Biochemist: What is the target, and where is the binder modelled to sit?

Structural biologist: It is a bacterial addiction module toxin of the RelE/StbE family. The site is a helical surface beside a short strand, with hydrophobic side chains bordered by acidic ones. None of these binders has been made or assayed, so all structures and binding effects are predictions.

Biochemist: The target sequence is: MENKVYHLRYLPIFEQDLISTASYITNVLKNEDAALRLVDDVEAAIMERLNNPVAFEPYVSAKKRDYPYYRIYVRNYVIYYVVIDDVMEVRRLLYGARDTDKHL

The starting nanobody, numbered sequentially rather than by an antibody scheme, is: QVQLVETGGGLVQPGGSLRLSCTASGFPFEFFRMNWVRQAPGKGLEWLSGINGRGTKIYYADSVKGRFTISRDNAKNTLYLQMNSLQPDDTAVYFCAKSTPGPPDPRNLDYLDIWGQGTQVTVSS

Backbone model:
């Protein structure tokens, strides 16, 4: 049995997703503390998944893709990532059950 | 337009204190971990301290633990480093730096994507 160490990479669009979500919670919902807690929870969830990012069932889609997408659920948000060799590449943070294929 | 600007460096005698400031602009400062890193003359980068956006998770390198205190003021977009009991081997250029989201180890310099220009600290009699 191989022990595999994965490395983390973020697409720029993921950081934009996170900023947009946290800004909405802060500025529209007027709840900066909840926004900052979400940032912490997202980071914690990604760190936990990094231990074995392929141990979970990939997202099933009719859309043809080079790499299967995987999901992490944090409150009402879903973090989407792919695994490329030893890299866990975090790509999107999307609200709930939106039309994921359209946004991926 | 994204910028980090360090101030507060200077010359201080051994045993003295300095407070460094780092003012951020062009990004939502409060959402990101912030860090202090230094580079002594002729040496590599040394991570010193980090703080999450909420200020509830704070980390120090062993070399500065107990002497340095990191803090932040999100309303002023400013990161601070209070340095006490300074010694000659603390002489370095001090940088503030922003982490990318969710680094696997907040001490890993590879995840620091935005850096300031640095401010010189010299500890000498």
């Amino acid at each position: 049995m191989e022990n595999k160490v994965y490395h983390l990479r973020y697409l720029p669009i993921f950081e934009q997703d996170l900023i947009s979500t946290a800004s909405y919670i802060t500025n529209v919902l007027k709840n900066e503390d909840a926004a900052l807690r979400l940032v912490d929870d997202v980071e914690a969830a990604i760190m936990e998944r990094l231990n074995n990012p392929v141990a979970f069932e990939p997202y099933v889609s009719a859309k043809k893709r080079d790499y299967p997408y995987y999901r992490i659920y944090v409150r009402n948000y879903v973090i989407y990532y792919v695994v490329i060799d030893d890299v866990m590449e975090v790509r999107r943070l999307l609200y709930g059950a939106r039309d994921t294929d359209k946004h991926l | 337009q994204v910028q980090l600007v360090e101030t507060g460096g200077g010359l201080v005698q051994p045993g003295g204190s300095l407070r460094l400031s780092c003012t951020a602009s062009g990004f939502p400062f409060e959402f990101f971990r912030m860090n202090w890193v230094r580079q002594a003359p002729g040496k590599g980068l040394e991570w010193l301290s980090g703080i999450n956006g909420r200020g509830t998770k704070i980390y120090y390198a062993d070399s500065v633990k107990g002497r340095f205190t990191i803090s932040r003021d999100n309303a002023k977009n400013t990161l601070y480093l209070q340095m006490n009991s300074l010694q000659p081997d603390d002489t370095a250029v001090y940088f503030c730096a922003k982490s990318t989201p969710g680094p696997p180890d907040p001490r890993n310099l590879d995840y620091l994507d935005i850096w300031g220009q640095g401010t010189q600290v010299t500890v000498s009699s």

What does E30Y do in the binder's CDR1?

Structural biologist: Predicted affinity decreases. E30 touches target L36 but sits near the like-charged target E32. Tyrosine removes that repulsion, contacts both and hydrogen-bonds to target T26. Elsewhere, binder Y111 gains target Y10 and binder R54 loses target R37. These contacts do not readily explain the decline.

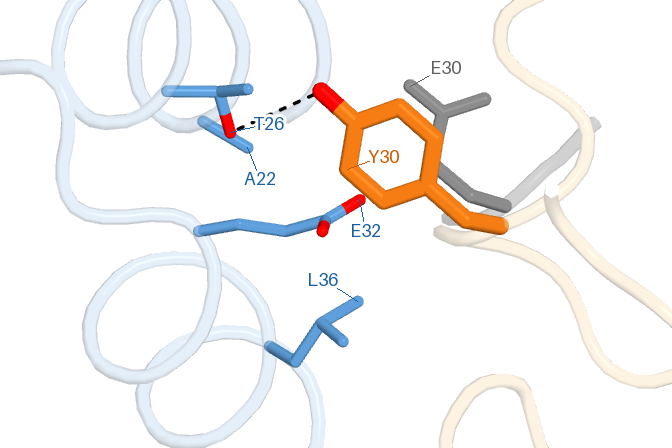
E30Y beside target T26, E32 and L36, with the old side chain gray, the new one orange and target residues blue. Dashes in these pictures mark polar contacts in a single prediction; only those that persist from model to model count as bonds in the text.

Biochemist: What about F32N+G102E+P104F?

Structural biologist: That design ranks far lower than the start and has no reliable pose. Originally, F32 rests against target E15 and I19, while in CDR3 the G102 backbone hydrogen-bonds to target Y10 and E43, and P104 meets target M47 and L50. An acid beside target E43 may be unfavorable, but that edit is not isolated.

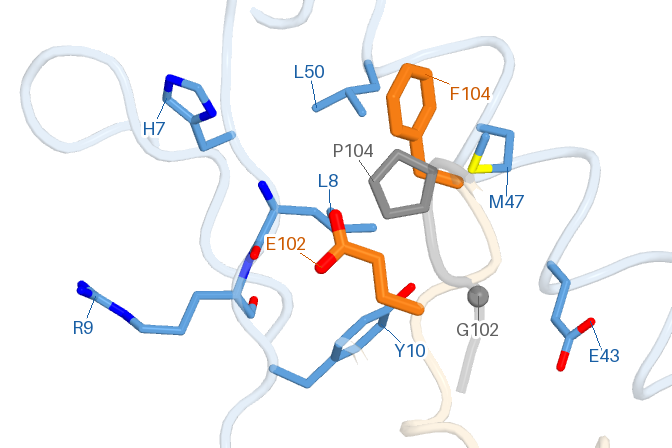
G102E+P104F overlaid on the earlier pose, near target Y10, E43, M47 and L50.

Biochemist: And E30T+F31M+F32W, all in CDR1?

Structural biologist: It is a poorer predicted binder. T30 keeps target L36, and W32 keeps target E15 and I19. M31 retains target A22 but trades S23 and L36 for L18, I19 and V39. A flexible chain may fill this helical patch less well than a ring.

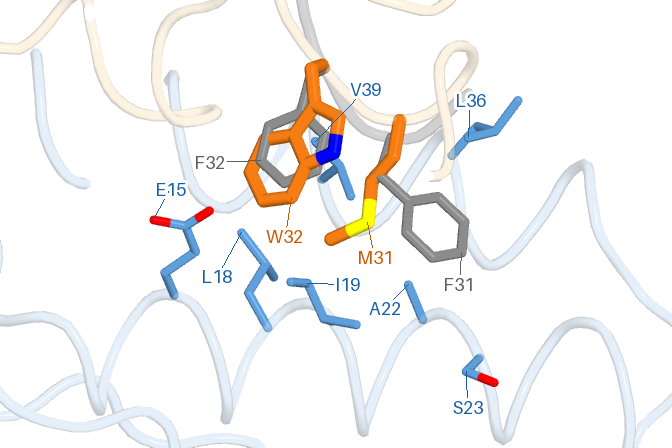
F31M+F32W with target E15, I19, A22 and L36.

Biochemist: How does P28F+R54Y+G102Y+P103Y fare?

Structural biologist: Predicted affinity falls sharply, and the binder cannot be placed with confidence. In the incumbent, P28 touches target I19, and R54 in CDR2 forms a salt bridge with target D40. Losing that charge, or crowding CDR3 with rings, could be responsible.

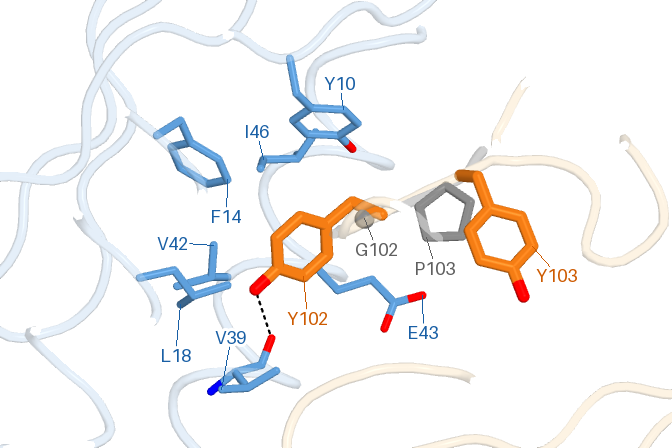
G102Y+P103Y among target Y10, F14, L18 and E43.

Biochemist: What happens with F31R+N52L+G53E+P103A?

Structural biologist: These edits are expected to reduce affinity greatly, and no dependable pose emerges. Arginine puts charge where F31 lies against target A22, S23 and L36, and leucine cannot reproduce the N52 hydrogen bond to target D40. Either could hurt. G53 and P103 only graze the target to begin with.

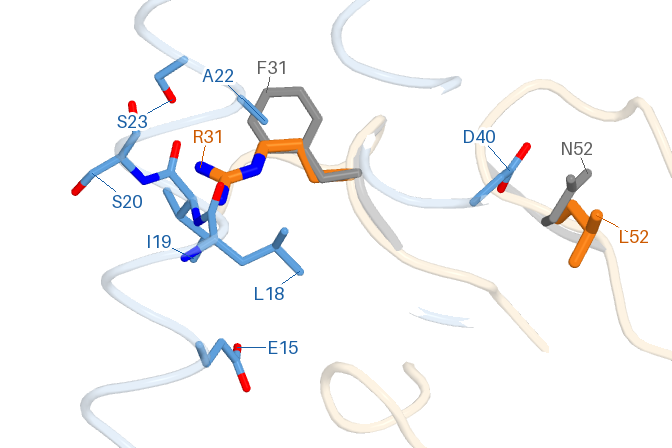
F31R+N52L superimposed on the earlier pose, with target I19, A22, S23 and D40.

Biochemist: And F31L+N52D+P103L+Y111F?

Structural biologist: It ranks far lower, with placement too uncertain to read new contacts. L31 stays hydrophobic, and F111 keeps a ring where tyrosine touches target L8. D52, however, turns a hydrogen-bond partner of target D40 into a like charge, a plausible source of repulsion.

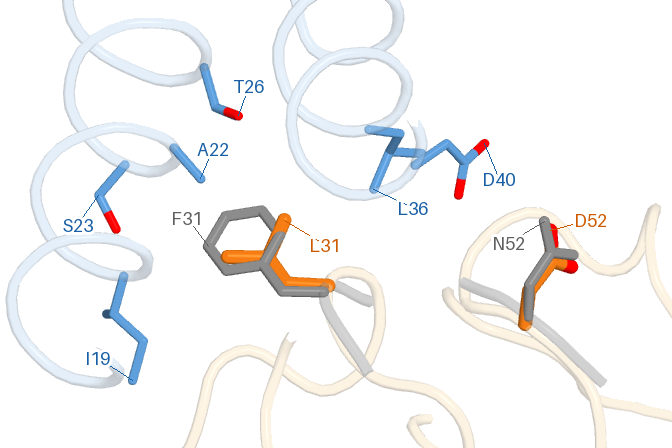
F31L+N52D near target A22, S23, L36 and D40.

Biochemist: What does F32M do alone?

Structural biologist: Predicted affinity increases, making this the incumbent. Phenylalanine contacts target E15 and I19, whereas methionine keeps just I19. Its slimmer, flexible chain may suit a hydrophobic spot next to an acid, though no added contact accounts for the gain.

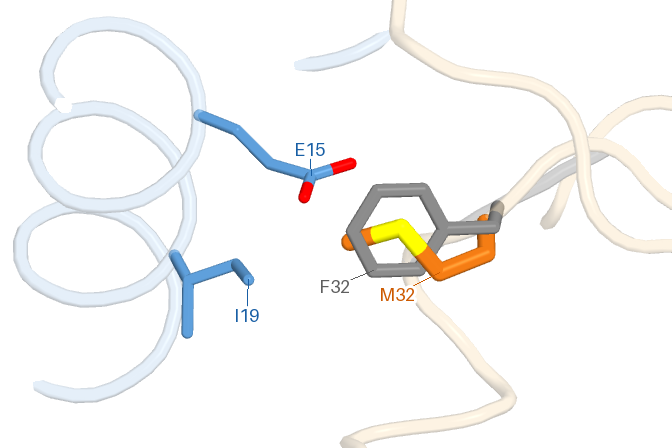
F32M beside target E15 and I19.

Biochemist: On that background, what about E30Q+R33Y+G102V+R107S?

Structural biologist: This is a better predicted binder, and all the edits carry forward. Q30 replaces repulsion from target E32 with a hydrogen bond and touches target L36. Y33 exchanges a salt bridge to target E43 for a hydrogen bond and packing. V102 leans on target Y10, which glycine only brushes in the F32M design. Position 107 makes no lasting contact either way.

Meanwhile, binder K57 gains a salt bridge to target E43, and binder P101 loses its backbone hydrogen bond to target Y10. The credit belongs to the set.

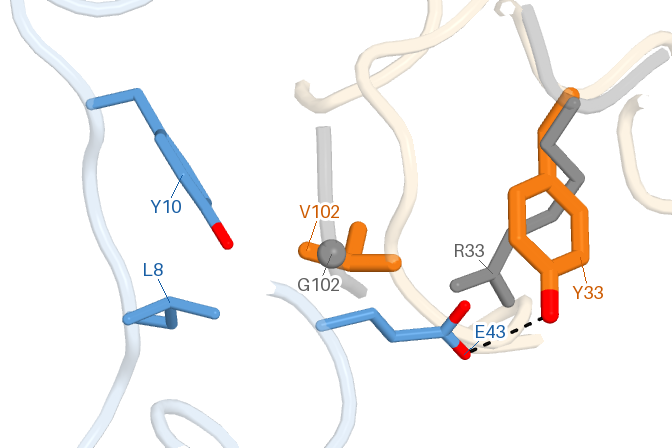
R33Y+G102V with target L8, Y10 and E43.

Biochemist: How about R54F+K98Y+P101E+P103R?

Structural biologist: Predicted affinity drops steeply, leaving no trustworthy pose. The edits remove the charges that pair R54 with target D40 and K98 with target E15. They also put an acid where P101 meets target L18 and V39, probably a poor match for that nonpolar surface.

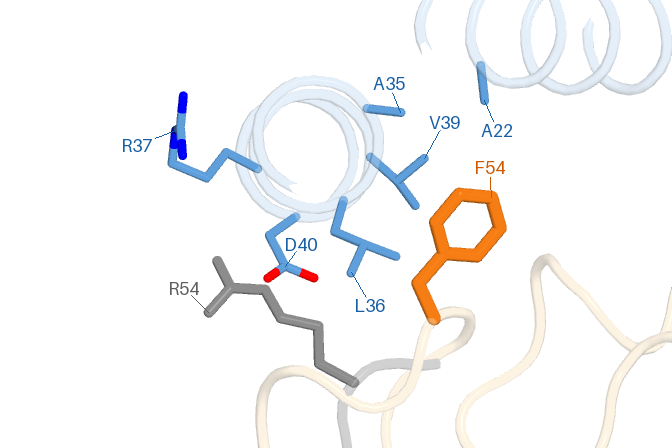
R54F near target L36, R37 and D40.

Biochemist: And F31W+N52Y+P101L+D113E?

Structural biologist: The design ranks far below the incumbent, and its pose is unresolved. F31 nestles among target A22, A35, L36 and V39, and P101 also touches target V39, so larger residues may overfill the space. E113 preserves the negative charge that D113 holds near target E15.

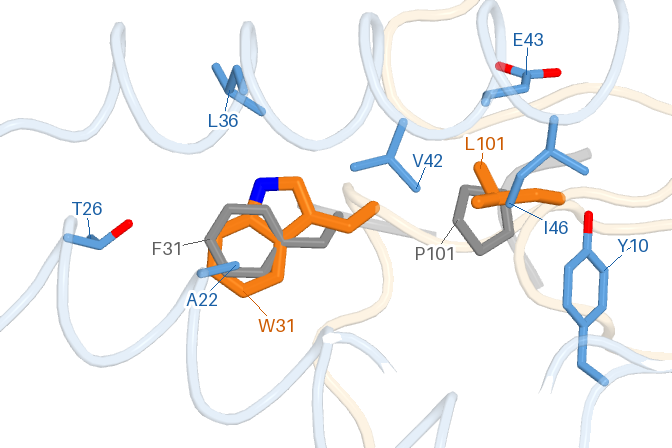
F31W+P101L with target Y10, A22, L36 and E43.

Biochemist: What comes of F31T+M32N+K57A+V102M?

Structural biologist: A much poorer predicted binder, without a credible pose. Small polar residues replace F31 and M32, which cover the target helices around L36 and I19. Alanine cannot keep the K57 salt bridge to target E43, and methionine replaces the valine against target Y10. Lost hydrophobic cover and charge pairing may both matter.

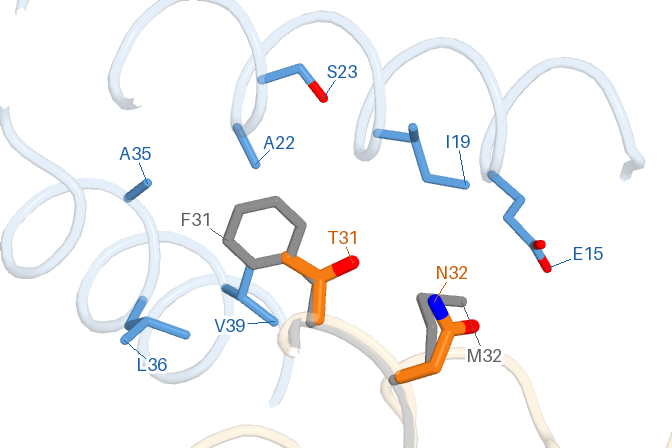
F31T+M32N placed on the earlier pose, beside target I19, A22, L36 and V39.

Biochemist: What about P104E by itself?

Structural biologist: Predicted affinity is essentially unchanged, so the incumbent stays. P104 has no persistent contact there, while glutamate reaches target H7 and L8 and hydrogen-bonds to the L8 backbone. Neighboring contacts shuffle, with binder P103 losing target E43 and M47, so gains and losses may cancel.

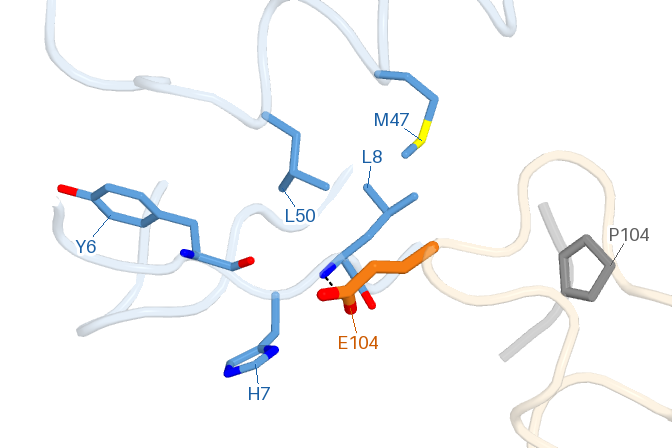
P104E near target H7 and L8, with the old binder overlaid on the new pose.

Biochemist: How does P28V+M32V+Y33N+T100W compare?

Structural biologist: It ranks much lower. W100 adds target Y10 and P12 to threonine's contact with E15, and N33 still hydrogen-bonds to target E43. But neither valine holds target I19 as P28 and M32 do, and binder K57 loses its salt bridge to target E43. Those losses may outweigh the extra packing.

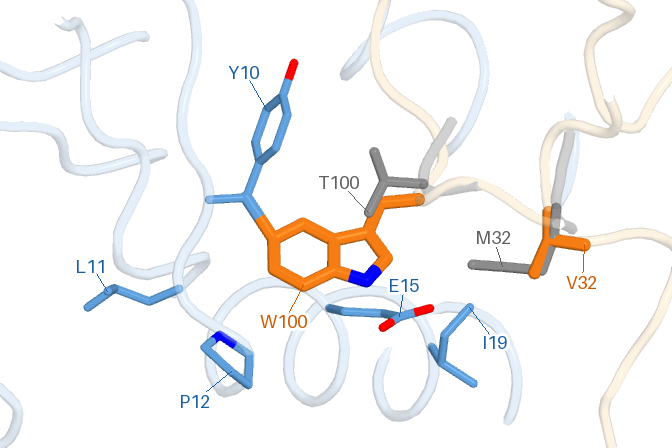
M32V+T100W with target Y10, P12, E15 and I19.

Biochemist: And F31S+R54W+T56H+P103W?

Structural biologist: This combination is expected to reduce affinity substantially. The pose moves, and W54 takes over target A22, L36 and V39 from F31, leaving S31 against target I19. H56 hydrogen-bonds to target D40, but the R54 salt bridge is gone, and W103 only skims target E43 and M47. Binder Q30 also loses target E32 and L36, suggesting that CDR1 is unseated.

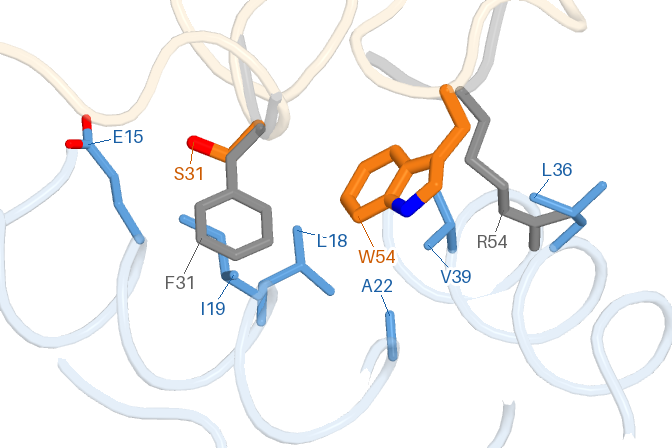
F31S+R54W near target I19, A22, L36 and V39, with the old binder aligned to the new pose.

Biochemist: What does T56N+T100S+P104E do?

Structural biologist: It is expected to enhance affinity and becomes the incumbent. N56 hydrogen-bonds to target D40, which threonine hardly reaches, and binder K57 adds a salt bridge to that acid. E104, unlike proline, lies along target L8 and Y10, hydrogen-bonding to the Y10 backbone. S100 largely gives up threonine's contact with target E15, and binder K98 loses its salt bridge there. Since P104E alone is neutral, the gain probably needs at least one accompanying edit.

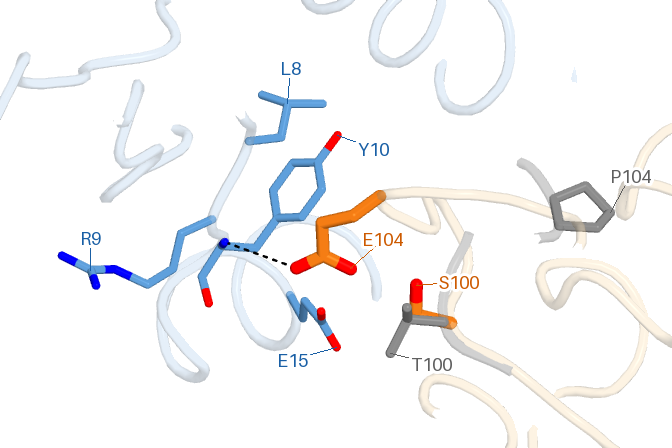
T100S+P104E beside target L8, Y10 and E15, with the old binder superimposed on the new pose.

Biochemist: And Q30W+F31Y+R54H?

Structural biologist: Predicted affinity decreases markedly. W30 loses glutamine's hydrogen bond to target E32. Y31 gains hydrogen bonds to target T26 and the A22 backbone but leaves target L36. H54 hydrogen-bonds to target D40, yet the salt bridges to that acid from binder R54 and K57 disappear. The new hydrogen bonds apparently do not compensate.

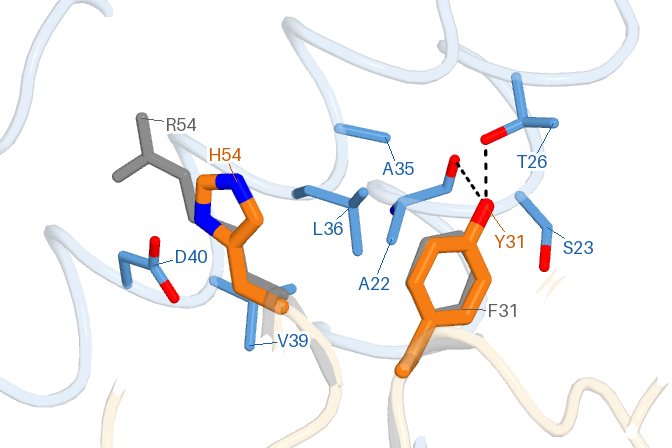
F31Y+R54H with target A22, T26, L36 and D40.

Biochemist: Which design is best overall?

Structural biologist: The one carrying E30Q+F32M+R33Y+T56N+T100S+G102V+P104E+R107S. It ranks far higher than the start, and its interface is predicted with confidence. Its sequence is: QVQLVETGGGLVQPGGSLRLSCTASGFPFQFMYMNWVRQAPGKGLEWLSGINGRGNKIYYADSVKGRFTISRDNAKNTLYLQMNSLQPDDTAVYFCAKSSPVPEDPSNLDYLDIWGQGTQVTVSS

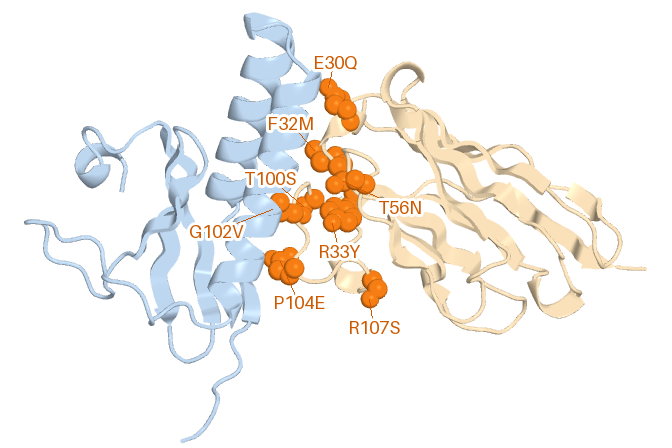
The whole final complex, with the target pale blue, the binder pale orange and side chains that differ from the start as orange spheres.

Biochemist: So what does this target want from a binder?

Structural biologist: The predictions favor moderately sized hydrophobic groups on its helices: binder F31 against target A22, A35 and L36, and binder M32 and P101 against target I19. Its acids are best met by positive charges or neutral hydrogen-bond donors: binder R54, N56 and K57 at target D40, binder Y33 and K57 at target E43, and binder Q30 at target E32. Along the strand, binder V102 covers target Y10 while binder E104 accepts a hydrogen bond from its backbone. Only F32M shows a predicted benefit in isolation.

The predictions disfavor designs that replace binder F31 or P101, put aromatic rings at 54, or place asparagine at 32, although those edits always come with others. Added bulk or an extra hydrogen bond is no guarantee of higher predicted affinity, especially when existing packing or salt bridges are lost.